User: The target is a bacterial cytoplasmic protein: MEDLVPDPRYLLRLAKTTMPYGKYLGTLLVDLPEPYLVWMRQKGFPAGELGAMLQCIYEVKVNGLEYLFDPLRRR

The starting binder is an antibody Fv, numbered sequentially along its heavy (H:) and light (L:) chains: VH: QVQLPESGPRLVKPSETLSLTCSVSGESISSSNDIWTWIRQHPGKGLEWIGNIRYTGRTHYSPSLKTRLTISIDTSKNQFYLRLNSATAADTAVYYCARNRTPDDDPAGKAIYMDVWGQGTTVTVSS VL: DIVMTQSPLSLPVTPGEPASISCRSSQSLQYEEGLLFLDWYLQKPGQSPQLLIYLASKRASGVPDRFSGSGSGTYFTLKISRVEAEDVGVYYCMQNRRLPLTFGQGTKVEIK

Modelled complex:
Amino acid sequence: MEDLVPDPRYLLRLAKTTMPYGKYLGTLLVDLPEPYLVWMRQKGFPAGELGAMLQCIYEVKVNGLEYLFDPLRRR
Amino acid sequence: QVQLPESGPRLVKPSETLSLTCSVSGESISSSNDIWTWIRQHPGKGLEWIGNIRYTGRTHYSPSLKTRLTISIDTSKNQFYLRLNSATAADTAVYYCARNRTPDDDPAGKAIYMDVWGQGTTVTVSS
Amino acid sequence: DIVMTQSPLSLPVTPGEPASISCRSSQSLQYEEGLLFLDWYLQKPGQSPQLLIYLASKRASGVPDRFSGSGSGTYFTLKISRVEAEDVGVYYCMQNRRLPLTFGQGTKVEIK
């Protein structure tokens, strides 16, 4: 149940956070390609807050909940 | 083996659009590990990153150029493009395209580097 | 934007002797432990830039081991243990920790 109804403030934070390094530097986490997120899920997400946010993004995408970000992206 | 020749007009009049093409040869432009990049070098100055594009069409632009800048890609032609509107003398530079790629020993893609550069093309903005 | 500052800007060298170039960033280029987002490029006369060092200390393929990089936080060094005539050109550091990617102003290495 909790995994399907994220805190709105956390959703906003997820929608504004970008990758802090690497080949997706500057890309919003919500815009990361799903195959890349799947790969990270298989290998293990990064430690710390970044990893938690990426896992949440992964869960949103695989449960078909990406529409929750649509109004937040346009702002 | 991979080559990135730049092409386009070498002289551009002020207020007109600066347009360049980077032709990728020796590999497909459609790679998730590659970021296709434009860089310029002003006379007597160093290198300036202009922006990049992925094969999906996703772009990032230098904030100083963002309002005038369009980078686009045509995967069927294996090319990506630079358009810089409203050219001024300050846009006179040598323009490079480059491949920004993940090192072979970093499959997670934590690092990127520009391992292949084009030969560069000089563009002059002058009356 | 992260400002990259190189020193010296001009470095006359004698072949066979060591050389050292420093690069400072206005913000830390470190992410967590061990990730240092600083590259070094060499532009030989009349040529395009070529990659020398990535992640502050890793040599790119084909780069001789006389080139070494080190540093942490906001201060980085490129060293050439024994300069050769082919090493002349302009050396640039570049950060890829934050967009826009930014370069140092360059260090011109030339034979004196």
């Amino acid at each position: 149940m909790e995994d399907l109804v994220p805190d709105p403030r956390y959703l906003l934070r997820l929608a504004k956070t970008t990758m802090p390094y690497g080949k997706y530097l500057g890309t919003l986490l919500v815009d990361l390609p799903e195959p890349y997120l799947v790969w990270m899920r298989q290998k293990g997400f990064p430690a710390g807050e970044l990893g938690a946010m990426l896992q949440c993004i992964y869960e949103v995408k695989v449960n078909g909940l990406e529409y929750l970000f649509d109004p937040l992206r346009r702002r | 083996q991979v080559q990135l020749p730049e092409s386009g007009p070498r002289l551009v009049k002020p207020s007109e659009t600066l347009s360049l093409t980077c032709s990728v040869s020796g590999e497909s432009i459609s790679s998730s590990n590659d970021i296709w990049t434009w860089i310029r070098q002003h006379p007597g100055k160093g290198l300036e990153w202009i922006g990049n594009i992925r094969y999906t069409g996703r772009t990032h632009y230098s904030p100083s150029l963002k309002t005038r800048l369009t980078i686009s890609i045509d995967t069927s032609k294996n090319q990506f493009y630079l358009r810089l509107n409203s050219a001024t003398a300050a846009d006179t530079a040598v323009y490079y395209c480059a491949r920004n790629r993940t090192p072979d020993d970093d499959p997670a893609g934590k690092a990127i580097y520009m391992d292949v550069w084009g030969q560069g093309t000089t563009v002059t903005v002058s009356s | 934007d992260i400002v990259m500052t190189q020193s010296p800007l001009s470095l006359p060298v004698t072949p066979g002797e060591p050389a050292s170039i420093s690069c400072r960033s206005s913000q830390s280029l470190q992410y967590e432990e061990g990730l240092l987002f600083l590259d070094w490029y060499l532009q030989k006369p009349g040529q395009s830039p070529q990659l020398l060092i990535y992640l502050a200390s890793k040599r790119a393929s084909g780069v001789p081991d006389r080139f070494s990089g080190s540093g942490s936080g906001t201060y980085f060094t490129l060293k050439i243990s024994r300069v050769e005539a082919e090493d002349v050109g302009v050396y640039y550091c570049m950060q890829n920790r934050r967009l826009p990617l930014t370069f140092g102003q360059g260090t011109k290495v030339e034979i004196k």

Reply: All structures here are modelled, and the binding outcomes are predictions from them, not measurements.

User: Would you keep the H:Asn33Asp/H:Ile112Ala/L:Phe37Tyr variant or drop it?

Reply: Keep it; predicted binding improves, making it the reference for the next trial. H:Asn33 hydrogen-bonds to target Lys23, whereas aspartate bonds to that lysine through its own backbone and adds a hydrogen bond to target Tyr24. An acid plausibly suits this spot beside a lysine. The smaller H:Ala112 still rests against target Gly22 and Lys23, and L:Tyr37 keeps the contact with target Tyr21. Elsewhere, H:Arg54 loses its bond to target Lys23, and H:Ala108 loosens from target Tyr36 and Trp39. No edit can take the credit alone.

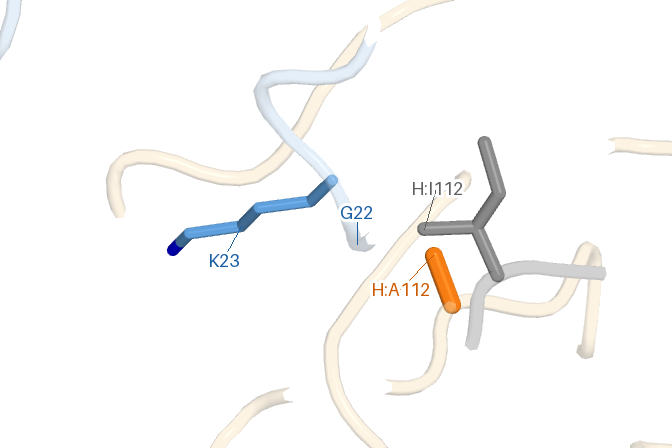
H:Ile112Ala beside target Gly22 and Lys23, with the old side chain gray, the new one orange and target residues blue. Throughout, dashed lines are the polar contacts of just the one model drawn; some don't hold up in repeat predictions, and the text doesn't count them.

User: Does H:Ile35Glu/H:Lys110Pro/L:Tyr31Val hurt or help binding?

Reply: It hurts badly in the prediction, which yields no reliable pose. In the reference, H:Ile35 lies against target Lys23, L:Tyr31 covers target Pro20 and Tyr21, and H:Lys110 contacts target Tyr21 while bonding backbone to backbone with Gly22. Proline restricts the backbone and lacks an amide hydrogen, so it may disturb that pairing.

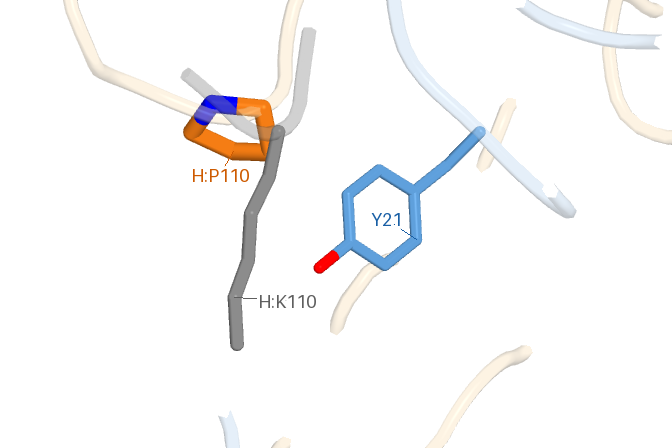
H:Lys110Pro near target Tyr21, with the variant laid onto the reference pose.

User: How does H:Ser32Gly/H:Asp33Ala/L:Tyr37Trp look for binding?

Reply: Poor; predicted binding deteriorates sharply, and the binder's placement is uncertain. H:Ser32 only grazes target Lys23, but alanine removes the H:Asp33 carboxylate, the likely partner of target Tyr24. Tryptophan may also be too large where L:Tyr37 meets target Tyr21.

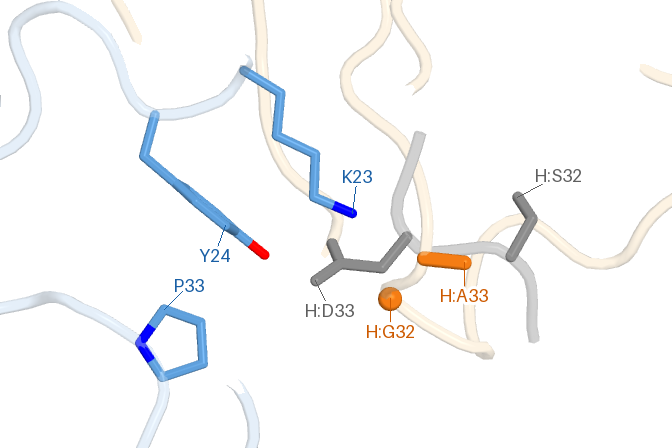
H:Asp33Ala/H:Ser32Gly with target Lys23, Tyr24 and Pro33.

User: What happens to binding if we go with H:Lys110Gln/H:Ala111Ser/H:Ala112Tyr?

Reply: It is predicted to get much weaker, with no dependable complex. This stretch of CDR-H3 runs along target Tyr21, Gly22 and Lys23. A tyrosine ring may not fit where H:Ala112 sits against that loop, although the other edits could contribute.

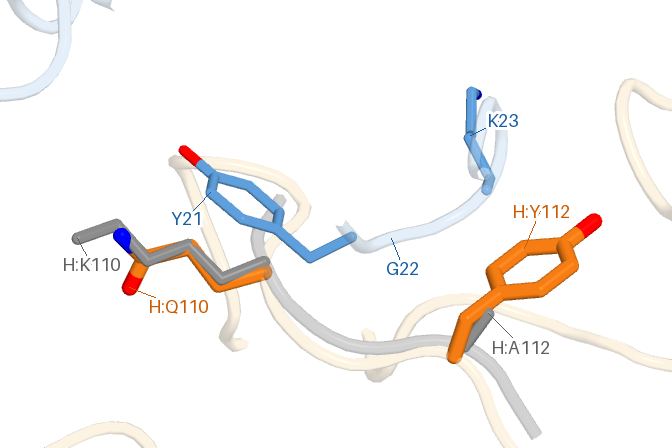
H:Ala112Tyr/H:Lys110Gln with target Tyr21, Gly22 and Lys23.

User: What is the net effect of altering the reference with H:Ile35Phe/L:Leu99Ile/L:Leu101Phe?

Reply: A large net loss in predicted binding, without a trustworthy pose. In the reference, H:Ile35 contacts target Lys23, while L:Leu99 rests on target Leu25 and L:Leu101 brushes it. All the replacements remain hydrophobic, which suggests that size and shape matter here.

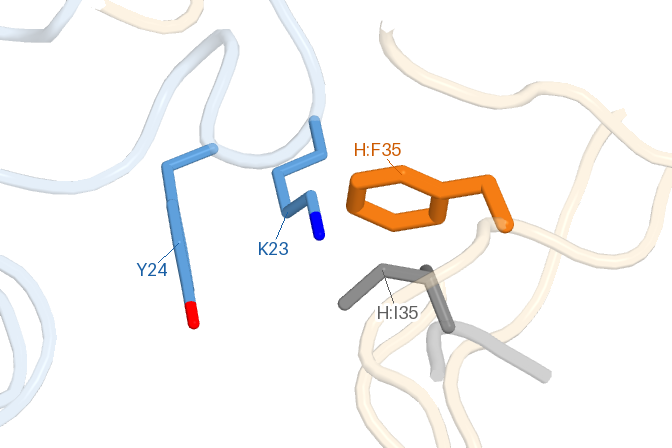
H:Ile35Phe beside target Lys23 and Tyr24.

User: Will H:Ile35Val/H:Gly109Tyr/L:Leu99Pro let the binder engage the target more strongly?

Reply: No, far less strongly by prediction, and no clear binding mode emerges. H:Gly109 lies close to target Tyr21, Gly22, Tyr36 and Trp39, where a large side chain may have no room. Valine and proline could also thin the contacts with target Lys23 and Leu25, respectively.

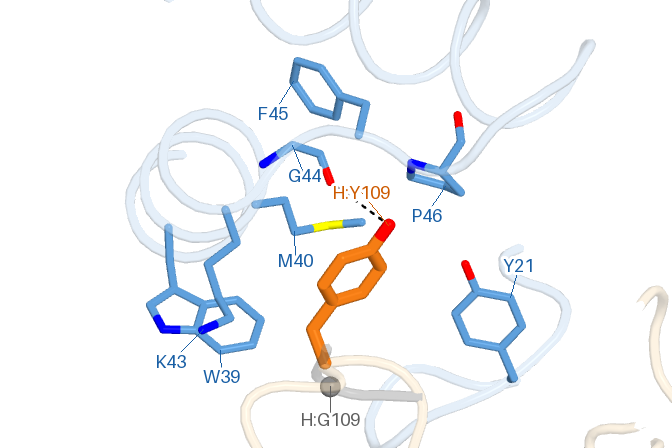
H:Gly109Tyr among target residues including Tyr21, Trp39 and Met40.

User: Would you keep or drop H:Ala112Leu/L:Tyr31Trp?

Reply: Drop it; modelled binding suffers greatly, leaving the pose unresolved. The starting design accommodates isoleucine at H:112 against target Gly22 and Lys23, so leucine's size alone is a weak explanation. Its different branching may matter, or tryptophan may fit target Pro20 and Tyr21 less well than L:Tyr31 does.

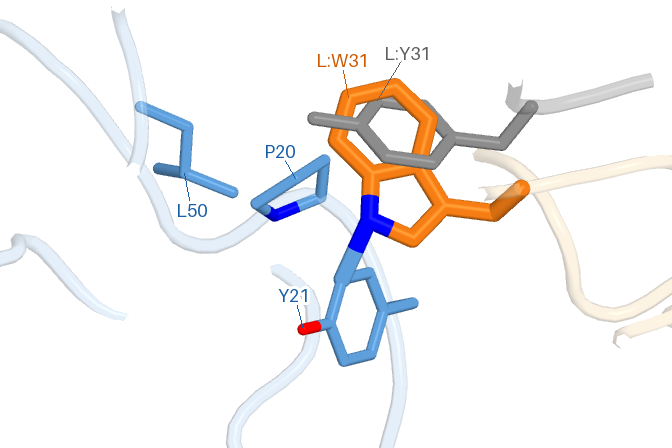
L:Tyr31Trp with target Pro20, Tyr21 and Leu50.

User: Say whether H:Asp33Gln/H:Pro107Leu/H:Lys110Val hurts or helps.

Reply: It hurts predicted binding severely, and the new contacts cannot be read reliably. Glutamine removes the negative charge near target Lys23 and Tyr24, and valine may not reach target Tyr21 as H:Lys110 does. H:Pro107 only skims target Trp39 and Lys43, but could help shape its own loop.

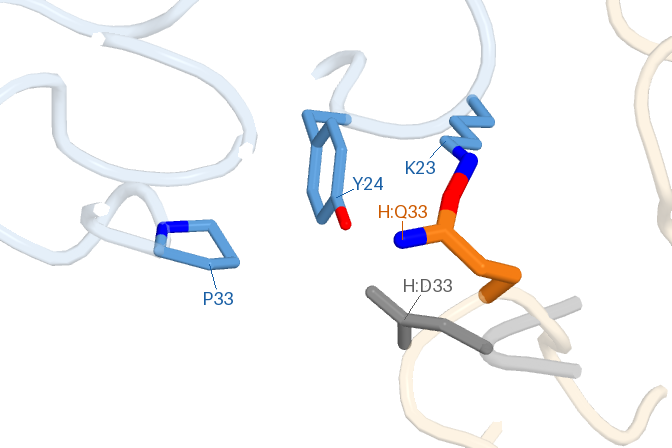
H:Asp33Gln with target Lys23, Tyr24 and Pro33.

User: How does H:Asp33Tyr/H:Ile35Phe look?

Reply: Poor; computed binding falls steeply, with no convincing pose. Both reference residues meet target Lys23, and H:Asp33 also bonds to target Tyr24. Two aromatic rings may crowd this spot while sacrificing the acid.

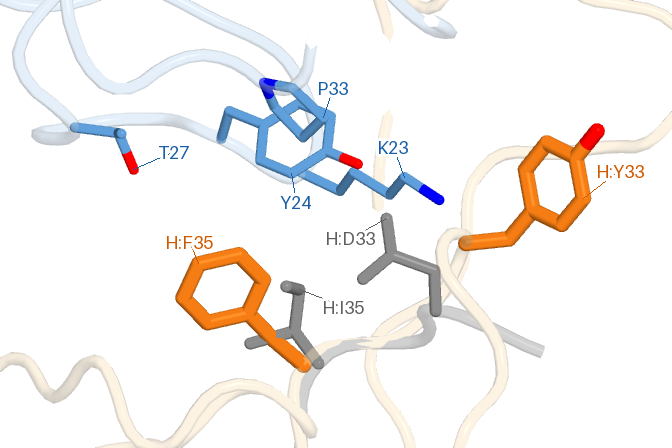
H:Asp33Tyr/H:Ile35Phe laid onto the reference pose, with target Lys23, Tyr24, Thr27 and Pro33.

User: What happens with H:Pro107Tyr/H:Lys110Arg/L:Arg97Ala?

Reply: Binding is expected to get far weaker, and the complex is poorly defined. Alanine has no side-chain donor to replace the hydrogen bond from L:Arg97 to the backbone of target Pro20. The heavy-chain edits add bulk near target Trp39 and Tyr21, so the cause could lie on either chain.

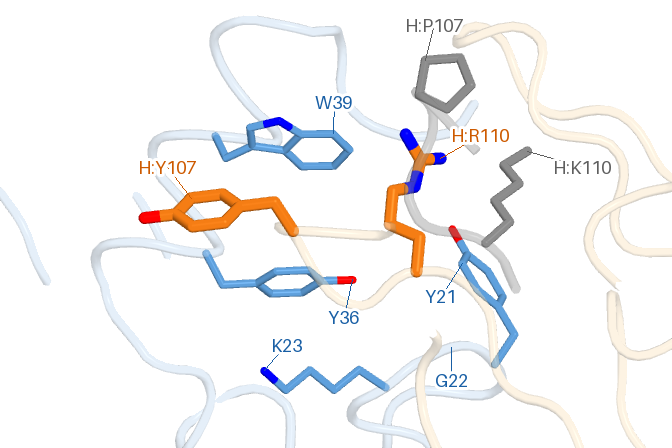
H:Lys110Arg/H:Pro107Tyr with target Tyr21, Gly22, Lys23, Tyr36 and Trp39.

User: What is the net effect of H:Arg54Asn/H:Ala108Gly?

Reply: A large net gain in predicted binding, and this becomes the reference. H:Arg54 lies against target Tyr24 and Pro33; asparagine keeps only the Tyr24 contact. Meanwhile, H:Tyr55 settles onto target Pro33 and H:Ile35 gains contact with target Tyr24. A shorter, neutral residue may let these neighbours close in, while removing positive charge near target Lys23. H:Gly108 brushes target Trp39, as alanine does, and also Lys43. The trial does not separate the two edits.

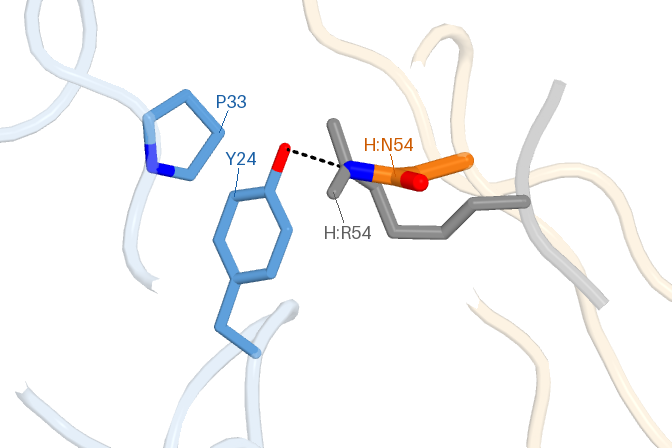
H:Arg54Asn beside target Tyr24 and Pro33.

User: Would you keep the H:Ile35Phe/H:Gly108Val/L:Arg97Tyr variant?

Reply: Drop it; predicted binding suffers heavily, and no credible pose remains. H:Ile35 now fits against both target Lys23 and Tyr24, which a ring could disrupt. Valine adds bulk near target Trp39 and Lys43, and tyrosine may not reproduce arginine's bond to the backbone of target Pro20.

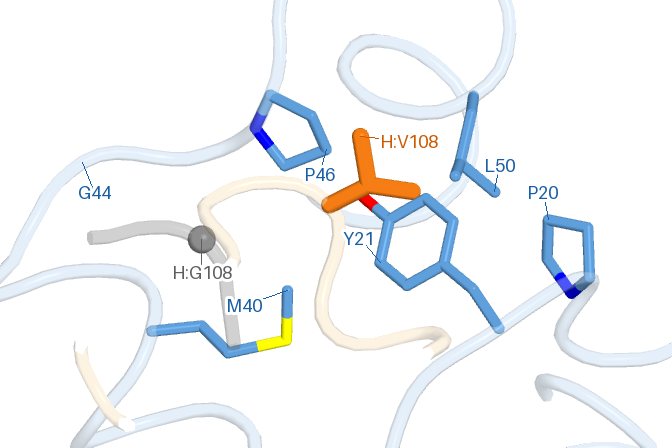
H:Gly108Val laid onto the reference pose, with target residues including Pro20, Tyr21 and Met40.

User: Does H:Thr56Asn/H:Asn100Arg/L:Arg98Lys hurt or help?

Reply: It helps predicted binding, and all three edits pass into the reference. H:Asn100 hardly reaches target Lys23, whereas arginine hydrogen-bonds to the backbone of target Gly22 and Lys23. Its long side chain carries several donors suited to exposed carbonyls. H:Asn56 gains a faint contact with target Pro33, and L:Lys98 stays marginal at target Leu25. The new bonds are the likeliest explanation, though H:Asn100Arg is not tested alone.

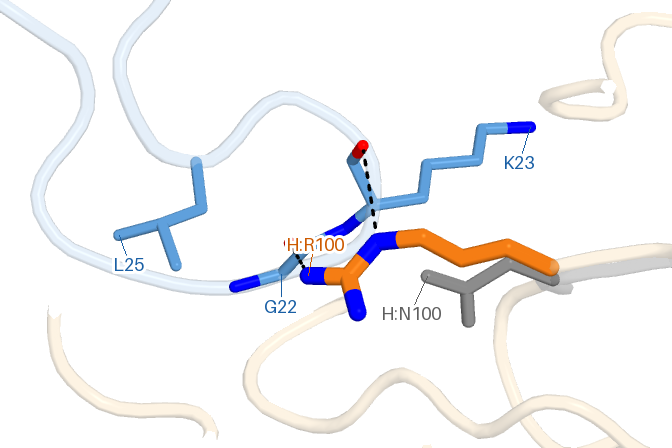
H:Asn100Arg with target Gly22, Lys23 and Leu25.

User: How does H:His60Asn/H:Arg101Tyr/H:Gly108Asp look for binding?

Reply: Poor; modelled binding deteriorates. H:His60 bonds to the backbone of target Gly26 and leans on Thr27; asparagine trades both for a hydrogen bond to Thr27. H:Tyr101 loses arginine's faint contact with target Lys23, and H:Asp108 puts a charge near target Tyr21 and Trp39, which may be unfavorable. New packing of H:Arg100 against target Lys23 and L:Leu99 against target Gly26 apparently fails to compensate.

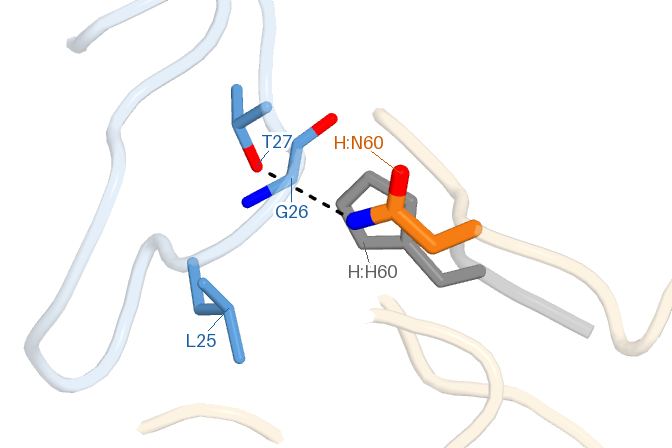
H:His60Asn with target Leu25, Gly26 and Thr27.

User: What happens if we go with H:Asp106Val/H:Gly109Leu/L:Tyr31Thr?

Reply: Predicted binding gets much weaker, with no settled pose. H:Asp106 only grazes target Trp39. Leucine at H:109, like tyrosine earlier, may crowd target Tyr21, Tyr36 and Trp39, while threonine removes the ring covering target Pro20 and Tyr21.

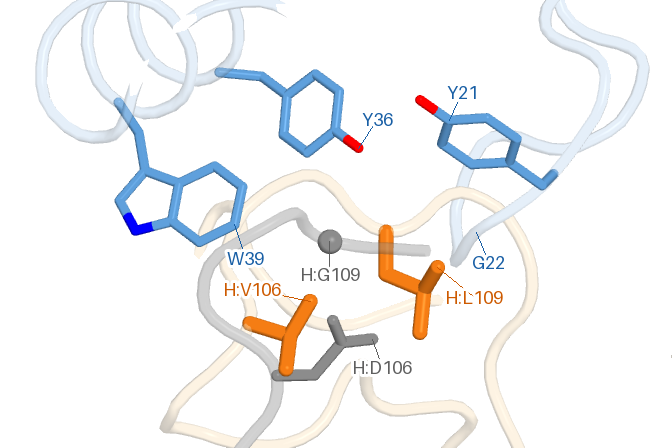
H:Gly109Leu/H:Asp106Val laid onto the reference pose, with target Tyr21, Gly22, Tyr36 and Trp39.

User: What is the net effect of H:Asp33Phe/L:Asn96Ile/L:Arg97Val?

Reply: A large net loss in computed binding. In the current reference, H:Asp33 forms a salt bridge with target Lys23 and a hydrogen bond to Tyr24. Phenylalanine keeps the backbone bond and lies against target Lys23 and Tyr36, but loses both of those polar contacts. H:Asn54 also loses a hydrogen bond to target Tyr24. L:Val97 gives up the bond to target Pro20, while L:96 remains peripheral at target Leu25. Hydrophobic contact seems a poor substitute for this polar network.

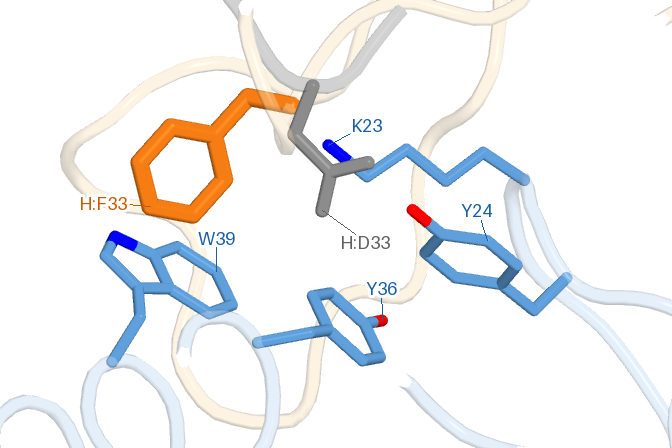
H:Asp33Phe with target Lys23, Tyr24, Tyr36 and Trp39.

User: Will H:Asp33Asn/H:Ile35Ser/H:Lys110Glu let the binder engage more strongly?

Reply: No, much less strongly, according to the prediction. H:Asn33 merely brushes target Lys23, losing the salt bridge and hydrogen bonds. H:Ser35 loses isoleucine's packing against target Lys23 and Tyr24, H:Glu110 scarcely meets target Tyr21, and H:Asn54 lets go of target Tyr24. Asparagine at H:33 does bond in the starting design, so the damage probably reflects the combination.

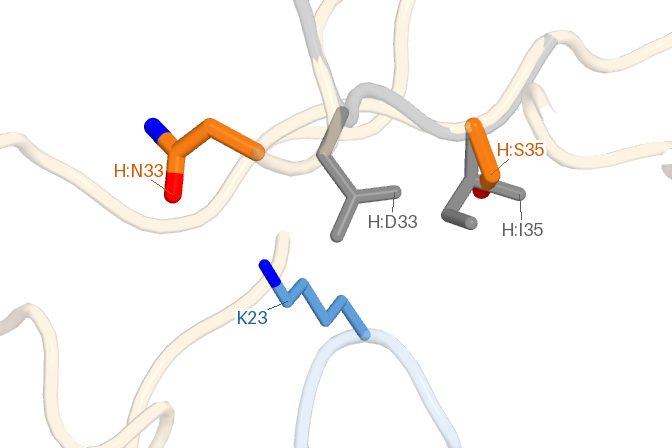
H:Asp33Asn/H:Ile35Ser near target Lys23, with the reference binder laid onto the new pose.

User: Would you keep or drop L:Tyr31Asp/L:Tyr37Phe/L:Arg97Lys?

Reply: Drop it; predicted binding suffers. L:Asp31 and L:Phe37 lose the tyrosines' hold on the target's Pro20 and Tyr21 patch, and L:Lys97 keeps the charge but not the bond to target Pro20. H:Ser32 gains backbone bonds to target Lys23 and Tyr24 and contact with Pro33, but H:Asp33 loses its salt bridge and its contacts with target Tyr24. This suggests that the binder shifts when its light-chain grip weakens.

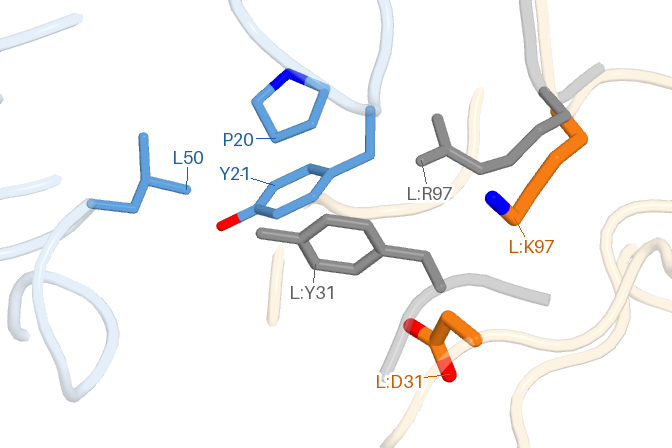
L:Tyr31Asp/L:Arg97Lys with target Pro20, Tyr21 and Leu50.

User: Which design is best overall?

Reply: The one combining H:Asn33Asp/H:Ile112Ala/L:Phe37Tyr, H:Arg54Asn/H:Ala108Gly and H:Thr56Asn/H:Asn100Arg/L:Arg98Lys. It is predicted to bind far better than the start, with a confidently modelled interface.

Its sequence is: VH: QVQLPESGPRLVKPSETLSLTCSVSGESISSSDDIWTWIRQHPGKGLEWIGNINYNGRTHYSPSLKTRLTISIDTSKNQFYLRLNSATAADTAVYYCARRRTPDDDPGGKAAYMDVWGQGTTVTVSS VL: DIVMTQSPLSLPVTPGEPASISCRSSQSLQYEEGLLYLDWYLQKPGQSPQLLIYLASKRASGVPDRFSGSGSGTYFTLKISRVEAEDVGVYYCMQNRKLPLTFGQGTKVEIK

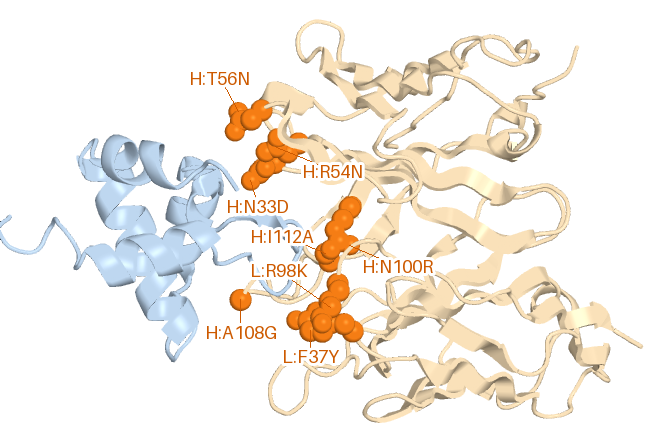
The whole final complex, with the target pale blue, the binder pale orange and side chains that differ from the start as orange spheres.

User: What does this target want from a binder?

Reply: The predictions favor a close grip on the target's stretch from Pro20 to Leu25. Around target Lys23 and Tyr24, they favor an acid at H:33, isoleucine for packing at H:35 and a short polar residue at H:54. Arginine at H:100 bonds to the target backbone, with alanine at H:112 fitting alongside. Target Pro20 and Tyr21 are held by the rings of L:Tyr31 and L:Tyr37, the long H:Lys110 and the hydrogen-bond donor L:Arg97.

Around that core, L:Leu99 and H:Tyr55 supply nonpolar contact with target Leu25 and Pro33, respectively. H:His60 bonds to the backbone of target Gly26, and H:Arg58 pairs its charge with target Asp31.

The predictions disfavor aromatic rings at H:33 or H:35, bulk in place of the glycines at H:108 and H:109, and replacement of H:Lys110, L:Tyr31 or L:Arg97. Because every trial combines edits, these preferences are inferred from recurring patterns and are not established one position at a time.